Interviewer: The target is vitellogenin-1 (vit-1) from Caenorhabditis elegans: SVCKVQKNQIRTFDDVLYNTPLTTCYSLIAKDCSEEPTFAVLSKKTEKNSEEMIIKVIRGEQEIVAQLQNEEIRVKVDGKKILSEDYSAHQIERLGESDIVIELPEGEVRFDGYTIKTQLPSYSRKNQLCGLCGNNDDESTNEFYTSDNTETKDIEEFHRSYLLKNEECE

The starting antibody Fv, numbered sequentially along each chain, is: VH: EVQLVQSGAEVKKPGSSVKVSCKASGGTFSTYAISWVRQAPGQGLEWMGVIIPIFGTANYAQKFQGRVTITADESTSTAYMELSSLRSEDTAVYYCARGKYRGSYFDYWGQGTLVTVSS VL: NFMLTQPHSVSESPGKTVTISCTRSSGSIASYYVQWYQQRPGSAPTTVIYEDNQRPSGVPDRFSGSIDSSSNSASLTISGLKTEDEADYYCQSYDSSTHWVVFGGGTKLTVL

Designer: All structures and swap effects here are computed predictions, not measurements.

Interviewer: What does heavy-chain p.Thr31Ser, in CDR-H1, do?

Designer: It scores as poorly as the start, which remains the current lead. Serine keeps the hydroxyl and drops a methyl group, but neither version is placed reliably on the target.

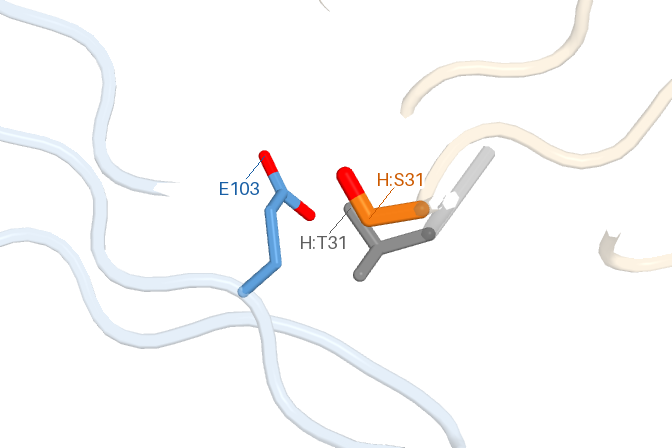
Heavy-chain p.Thr31Ser near target Glu103, with the old binder overlaid on the new pose, the old side chain gray, the new one orange and the target blue. Each close-up shows one of several predicted models, with close polar atoms joined by dashes; the text goes by what most predictions agree on, which may be fewer bonds.

Interviewer: And heavy-chain p.Thr31Arg?

Designer: It is predicted to be neutral and is dropped. A long, positive side chain leaves the docking just as uncertain.

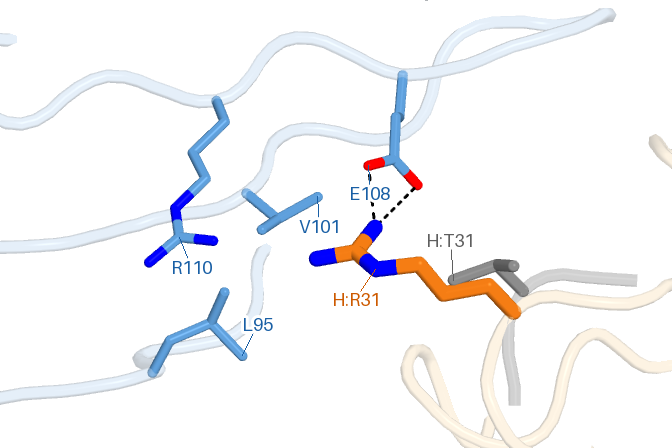
Heavy-chain p.Thr31Arg near target Leu95, Val101, Glu108 and Arg110, with the old binder overlaid on the new pose.

Interviewer: What about heavy-chain p.Thr31Asn/p.Ser104Tyr?

Designer: The pair scores level with the start and is set aside. An amide in CDR-H1 and an aromatic ring in CDR-H3 yield no trustworthy contacts.

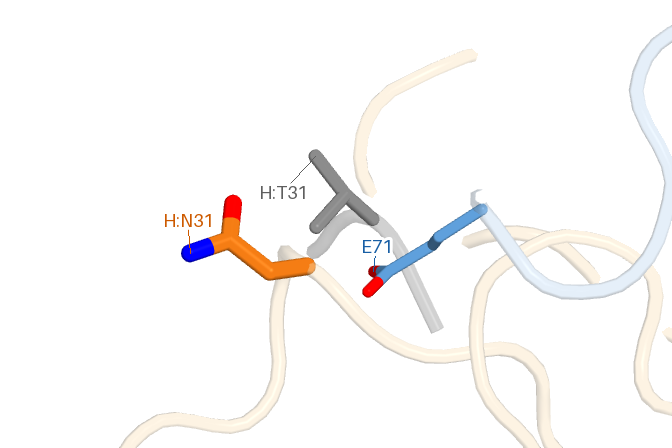
Heavy-chain p.Thr31Asn near target Glu71, with the old binder overlaid on the new pose.

Interviewer: And heavy-chain p.Thr31Asn/p.Ile52Val?

Designer: The prediction is again neutral, so the start stays. Pairing the amide with a smaller hydrophobic residue in CDR-H2 does not settle where the antibody sits.

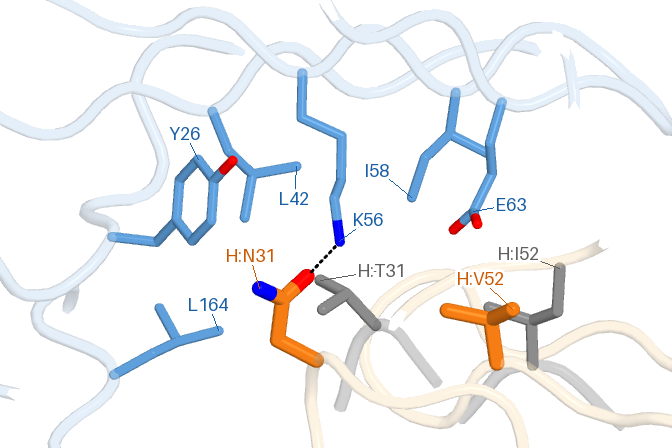
Heavy-chain p.Thr31Asn/p.Ile52Val with target Tyr26, Leu42, Lys56, Ile58, Glu63 and Leu164.

Interviewer: How does heavy-chain p.Thr28Pro/p.Ala58Pro with light-chain p.Tyr32Asn fare?

Designer: It scores far above the start and becomes the current lead. A defined interface appears. Heavy-chain Pro28, in CDR-H1, rests against target loop residues Asn166 and Glu168. Light-chain Asn32, in CDR-L1, grazes target Lys80, while heavy-chain Pro58, in CDR-H2, makes no lasting contact. Proline may stiffen CDR-H1 into a useful shape, or losing the bulky tyrosine may make room, but this step cannot separate the swaps.

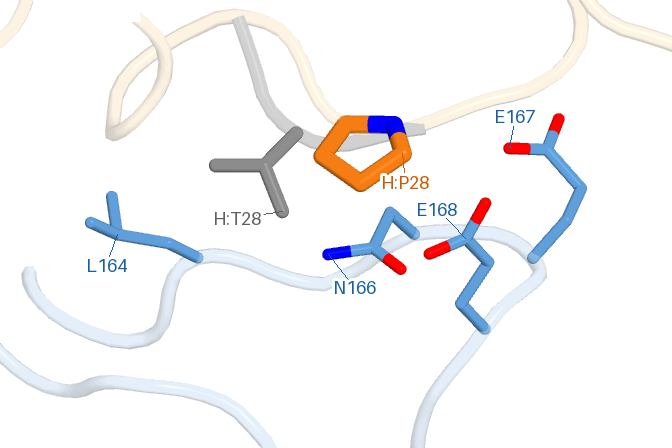
Heavy-chain p.Thr28Pro with target Leu164, Asn166, Glu167 and Glu168.

Interviewer: What comes of heavy-chain p.Thr31Asp/p.Tyr108Ile?

Designer: Affinity is expected to stay about the same, and neither swap is kept. Heavy-chain Thr31 lies against target Tyr26. Aspartate keeps that contact, reaches target Leu164, and forms a salt bridge and a backbone hydrogen bond with target Lys56. In CDR-H3, position 108 has no consistent contact either way, and Arg102 shifts its packing from target Asp78 to Glu63. The contacts do not explain why the new charge pair brings no net gain.

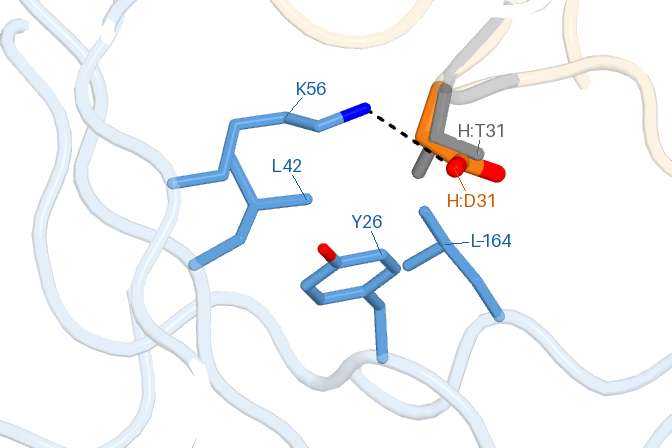
Heavy-chain p.Thr31Asp with target Tyr26, Leu42, Lys56 and Leu164.

Interviewer: And heavy-chain p.Thr31Asp/p.Val50Ala/p.Pro58Ala?

Designer: This is predicted to be slightly beneficial, and all three enter the current lead. Heavy-chain Asp31 again adds target Leu164 and the positively charged Lys56 to the Tyr26 contact. CDR-H2 positions 50 and 58 have no stable target partner before or after.

Elsewhere in the heavy chain, Phe55 gains packing with target Gly60, and Arg102 with target Glu63. Meanwhile, Ile52 leaves target Glu63, Ile54 leaves target Leu164, and Thr57 loses its hydrogen bond to the backbone of target Pro37. The salt bridge may help, but it also appears in the previous, neutral step, so the credit belongs to the combination.

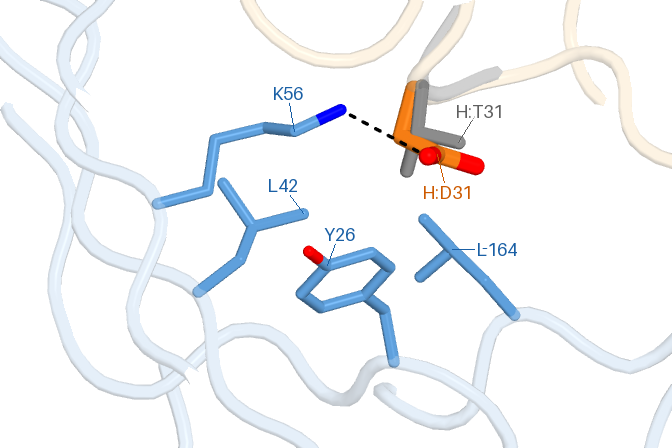
Heavy-chain p.Thr31Asp with target Tyr26, Leu42, Lys56 and Leu164.

Interviewer: What about heavy-chain p.Thr57Ile/p.Ala58Pro with light-chain p.Trp100Ile?

Designer: It scores about level with the current lead and is not kept. In CDR-H2, Thr57 only brushes target Pro37, whereas isoleucine sits against that nonpolar ring. However, heavy-chain Phe55 loses its backbone hydrogen bond to target Lys31, perhaps offsetting the packing. Heavy-chain position 58 and light-chain position 100, in CDR-L3, remain without regular contacts.

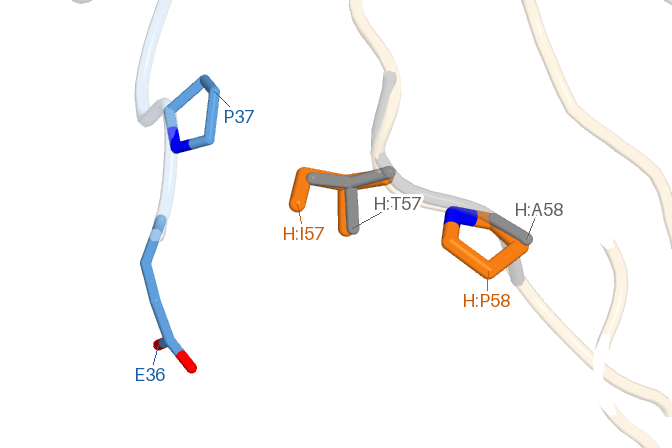
Heavy-chain p.Thr57Ile/p.Ala58Pro with target Glu36 and Pro37.

Interviewer: And heavy-chain p.Pro28Thr/p.Ala50Val with light-chain p.Asn32Tyr?

Designer: That is expected to reduce affinity sharply, so the current lead stands. The docking becomes unreliable, taking with it the contacts of heavy-chain Pro28 with target Asn166 and Glu168, and the faint one of light-chain Asn32 with target Lys80. This variant is simply the start plus heavy-chain Asp31, so the aspartate alone is insufficient. Since heavy-chain Val50 is present in an earlier well-placed design, the likely requirement is heavy-chain Pro28, light-chain Asn32 or both.

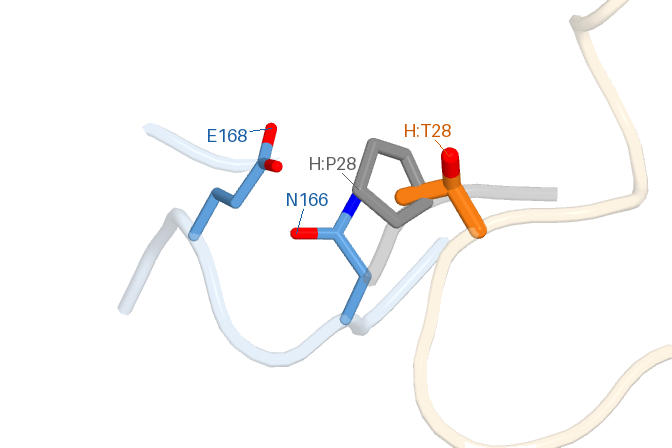
Heavy-chain p.Pro28Thr with target Asn166 and Glu168.

Interviewer: How does heavy-chain p.Ala58Pro/p.Gly99Ala with light-chain p.Ser97Asp do?

Designer: The set is predicted to be neutral and is left behind. These positions, in CDR-H2, CDR-H3 and CDR-L3, form no persistent target contacts in either version. Heavy-chain Ile54 regains target Leu164, and heavy-chain Thr57 its hydrogen bond to target Pro37, without evident benefit.

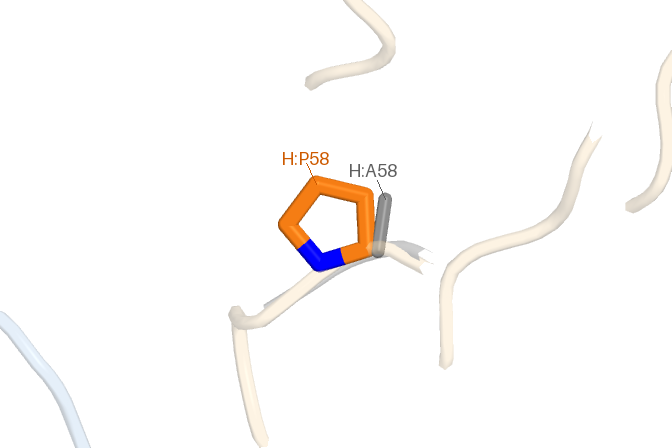
Heavy-chain p.Ala58Pro, with no target residue close enough to draw.

Interviewer: And light-chain p.Ser97Asp alone?

Designer: It scores much like the current lead, which stays. Neither the serine nor the negative aspartate finds a regular partner. Heavy-chain Ile52 picks up target Glu63, while heavy-chain Arg102 loses a hydrogen bond to the backbone of target Glu61.

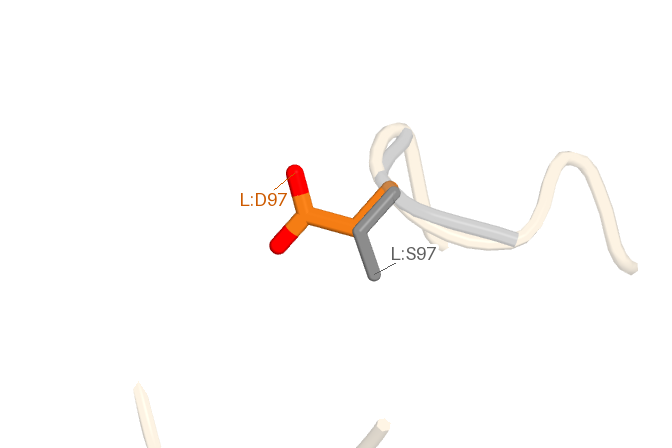
Light-chain p.Ser97Asp, with no target residue close enough to draw.

Interviewer: What of heavy-chain p.Thr57Ile with light-chain p.Trp100Ile?

Designer: Little change in affinity is expected, and the pair is dropped. Heavy-chain Ile57 again fits closer to target Pro37 than threonine does, and light-chain position 100 stays unengaged. Losses in the heavy chain may cancel any gain: the hydrogen bonds from Phe55 to target Lys31 and from Arg102 to target Glu61, and the packing of Tyr101 against target Lys76.

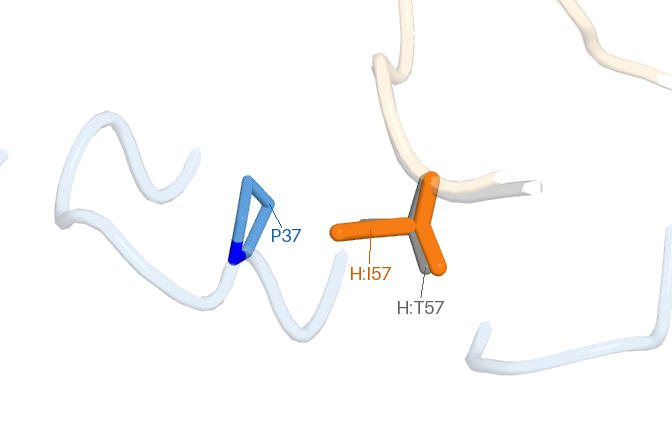
Heavy-chain p.Thr57Ile with target Pro37.

Interviewer: And heavy-chain p.Thr57Ile/p.Gly99Ala with light-chain p.Thr98Asn?

Designer: This scores slightly above the current lead and replaces it. Heavy-chain Ile57 firms up the glancing contact with target Pro37, and this time heavy-chain Phe55 keeps its hydrogen bond, which may let the packing pay off. Heavy-chain position 99 still has no stable contact. Light-chain Asn98, in CDR-L3, skims target Glu61 as threonine does, and light-chain Tyr94 loses a hydrogen bond to target Asp78. No single swap can be credited.

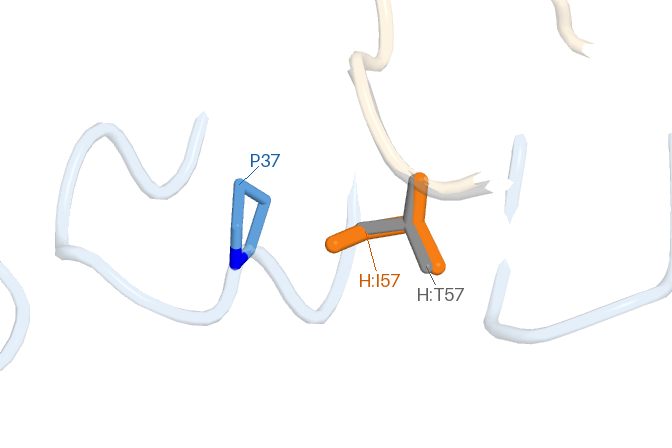
Heavy-chain p.Thr57Ile with target Pro37.

Interviewer: What does heavy-chain p.Gly27Ile do?

Designer: It is predicted to be neutral and is not adopted. This CDR-H1 glycine makes a backbone hydrogen bond to target Glu167, whereas isoleucine holds no consistent contact. Heavy-chain Pro28, Asp31 and Phe55 also lose their links to target Glu168, Tyr26 and Lys31, respectively. New packing may compensate, as heavy-chain Ile52, Ile54 and Asn59 meet target Glu63, Leu164 and Glu61, in that order.

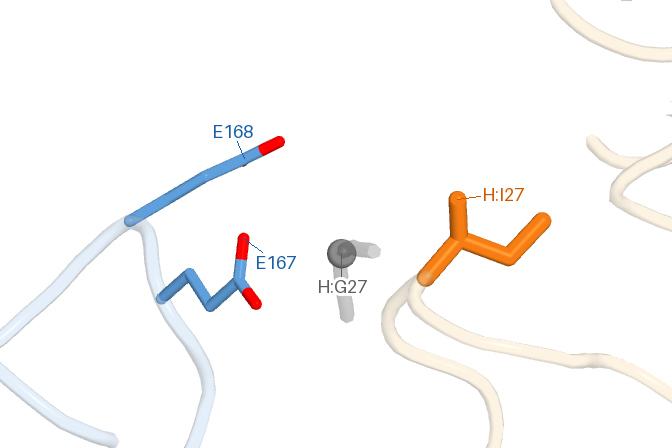
Heavy-chain p.Gly27Ile with target Glu167 and Glu168.

Interviewer: Which design is best overall?

Designer: The one carrying heavy-chain p.Thr28Pro/p.Thr31Asp/p.Val50Ala/p.Thr57Ile/p.Gly99Ala and light-chain p.Tyr32Asn/p.Thr98Asn. It scores far above the start, with a confidently predicted interface: VH: EVQLVQSGAEVKKPGSSVKVSCKASGGPFSDYAISWVRQAPGQGLEWMGAIIPIFGIANYAQKFQGRVTITADESTSTAYMELSSLRSEDTAVYYCARAKYRGSYFDYWGQGTLVTVSS VL: NFMLTQPHSVSESPGKTVTISCTRSSGSIASNYVQWYQQRPGSAPTTVIYEDNQRPSGVPDRFSGSIDSSSNSASLTISGLKTEDEADYYCQSYDSSNHWVVFGGGTKLTVL

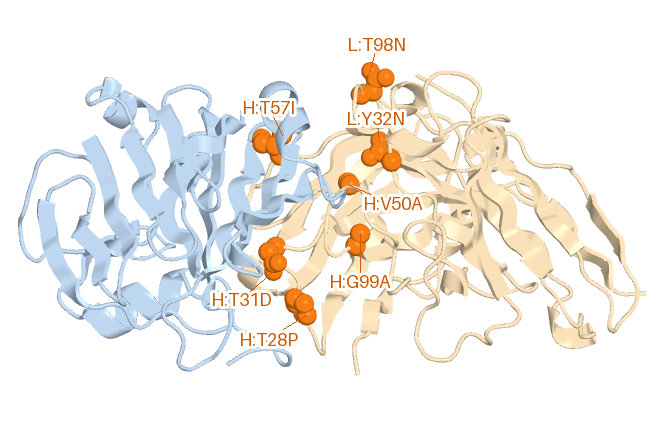
The whole final complex, with the target pale blue, the binder pale orange and side chains that differ from the start as orange spheres.

Interviewer: So what does this target want from a binder?

Designer: The predictions most clearly favor heavy-chain Pro28 beside target Asn166 and Glu168, together with light-chain Asn32 near target Lys80. More tentatively, they favor an aspartate at heavy-chain 31 facing target Lys56, and a hydrophobic side chain at heavy-chain 57 against target Pro37.

Unchanged residues carry much of the modelled interface. Hydrophobic heavy-chain Ile52, Ile54 and Phe55 cover a patch including target Leu28, Phe39, Leu42 and Ile58. In CDR-H3, aromatic Tyr101 lies across target Val65 and Lys76, Arg102 hydrogen-bonds to the backbone of target Gly60 and Glu61, and Gly103 pairs backbones with target Asp78. Light-chain Tyr33, Tyr94 and His99 set their rings against target Lys80, Asp78 and Glu61, respectively.

The predictions argue against restoring heavy-chain Thr28 and light-chain Tyr32 together, or relying on heavy-chain position 31 alone to establish a pose. They also favor judging the whole interface, since a contact gained in one place often comes with a loss in another.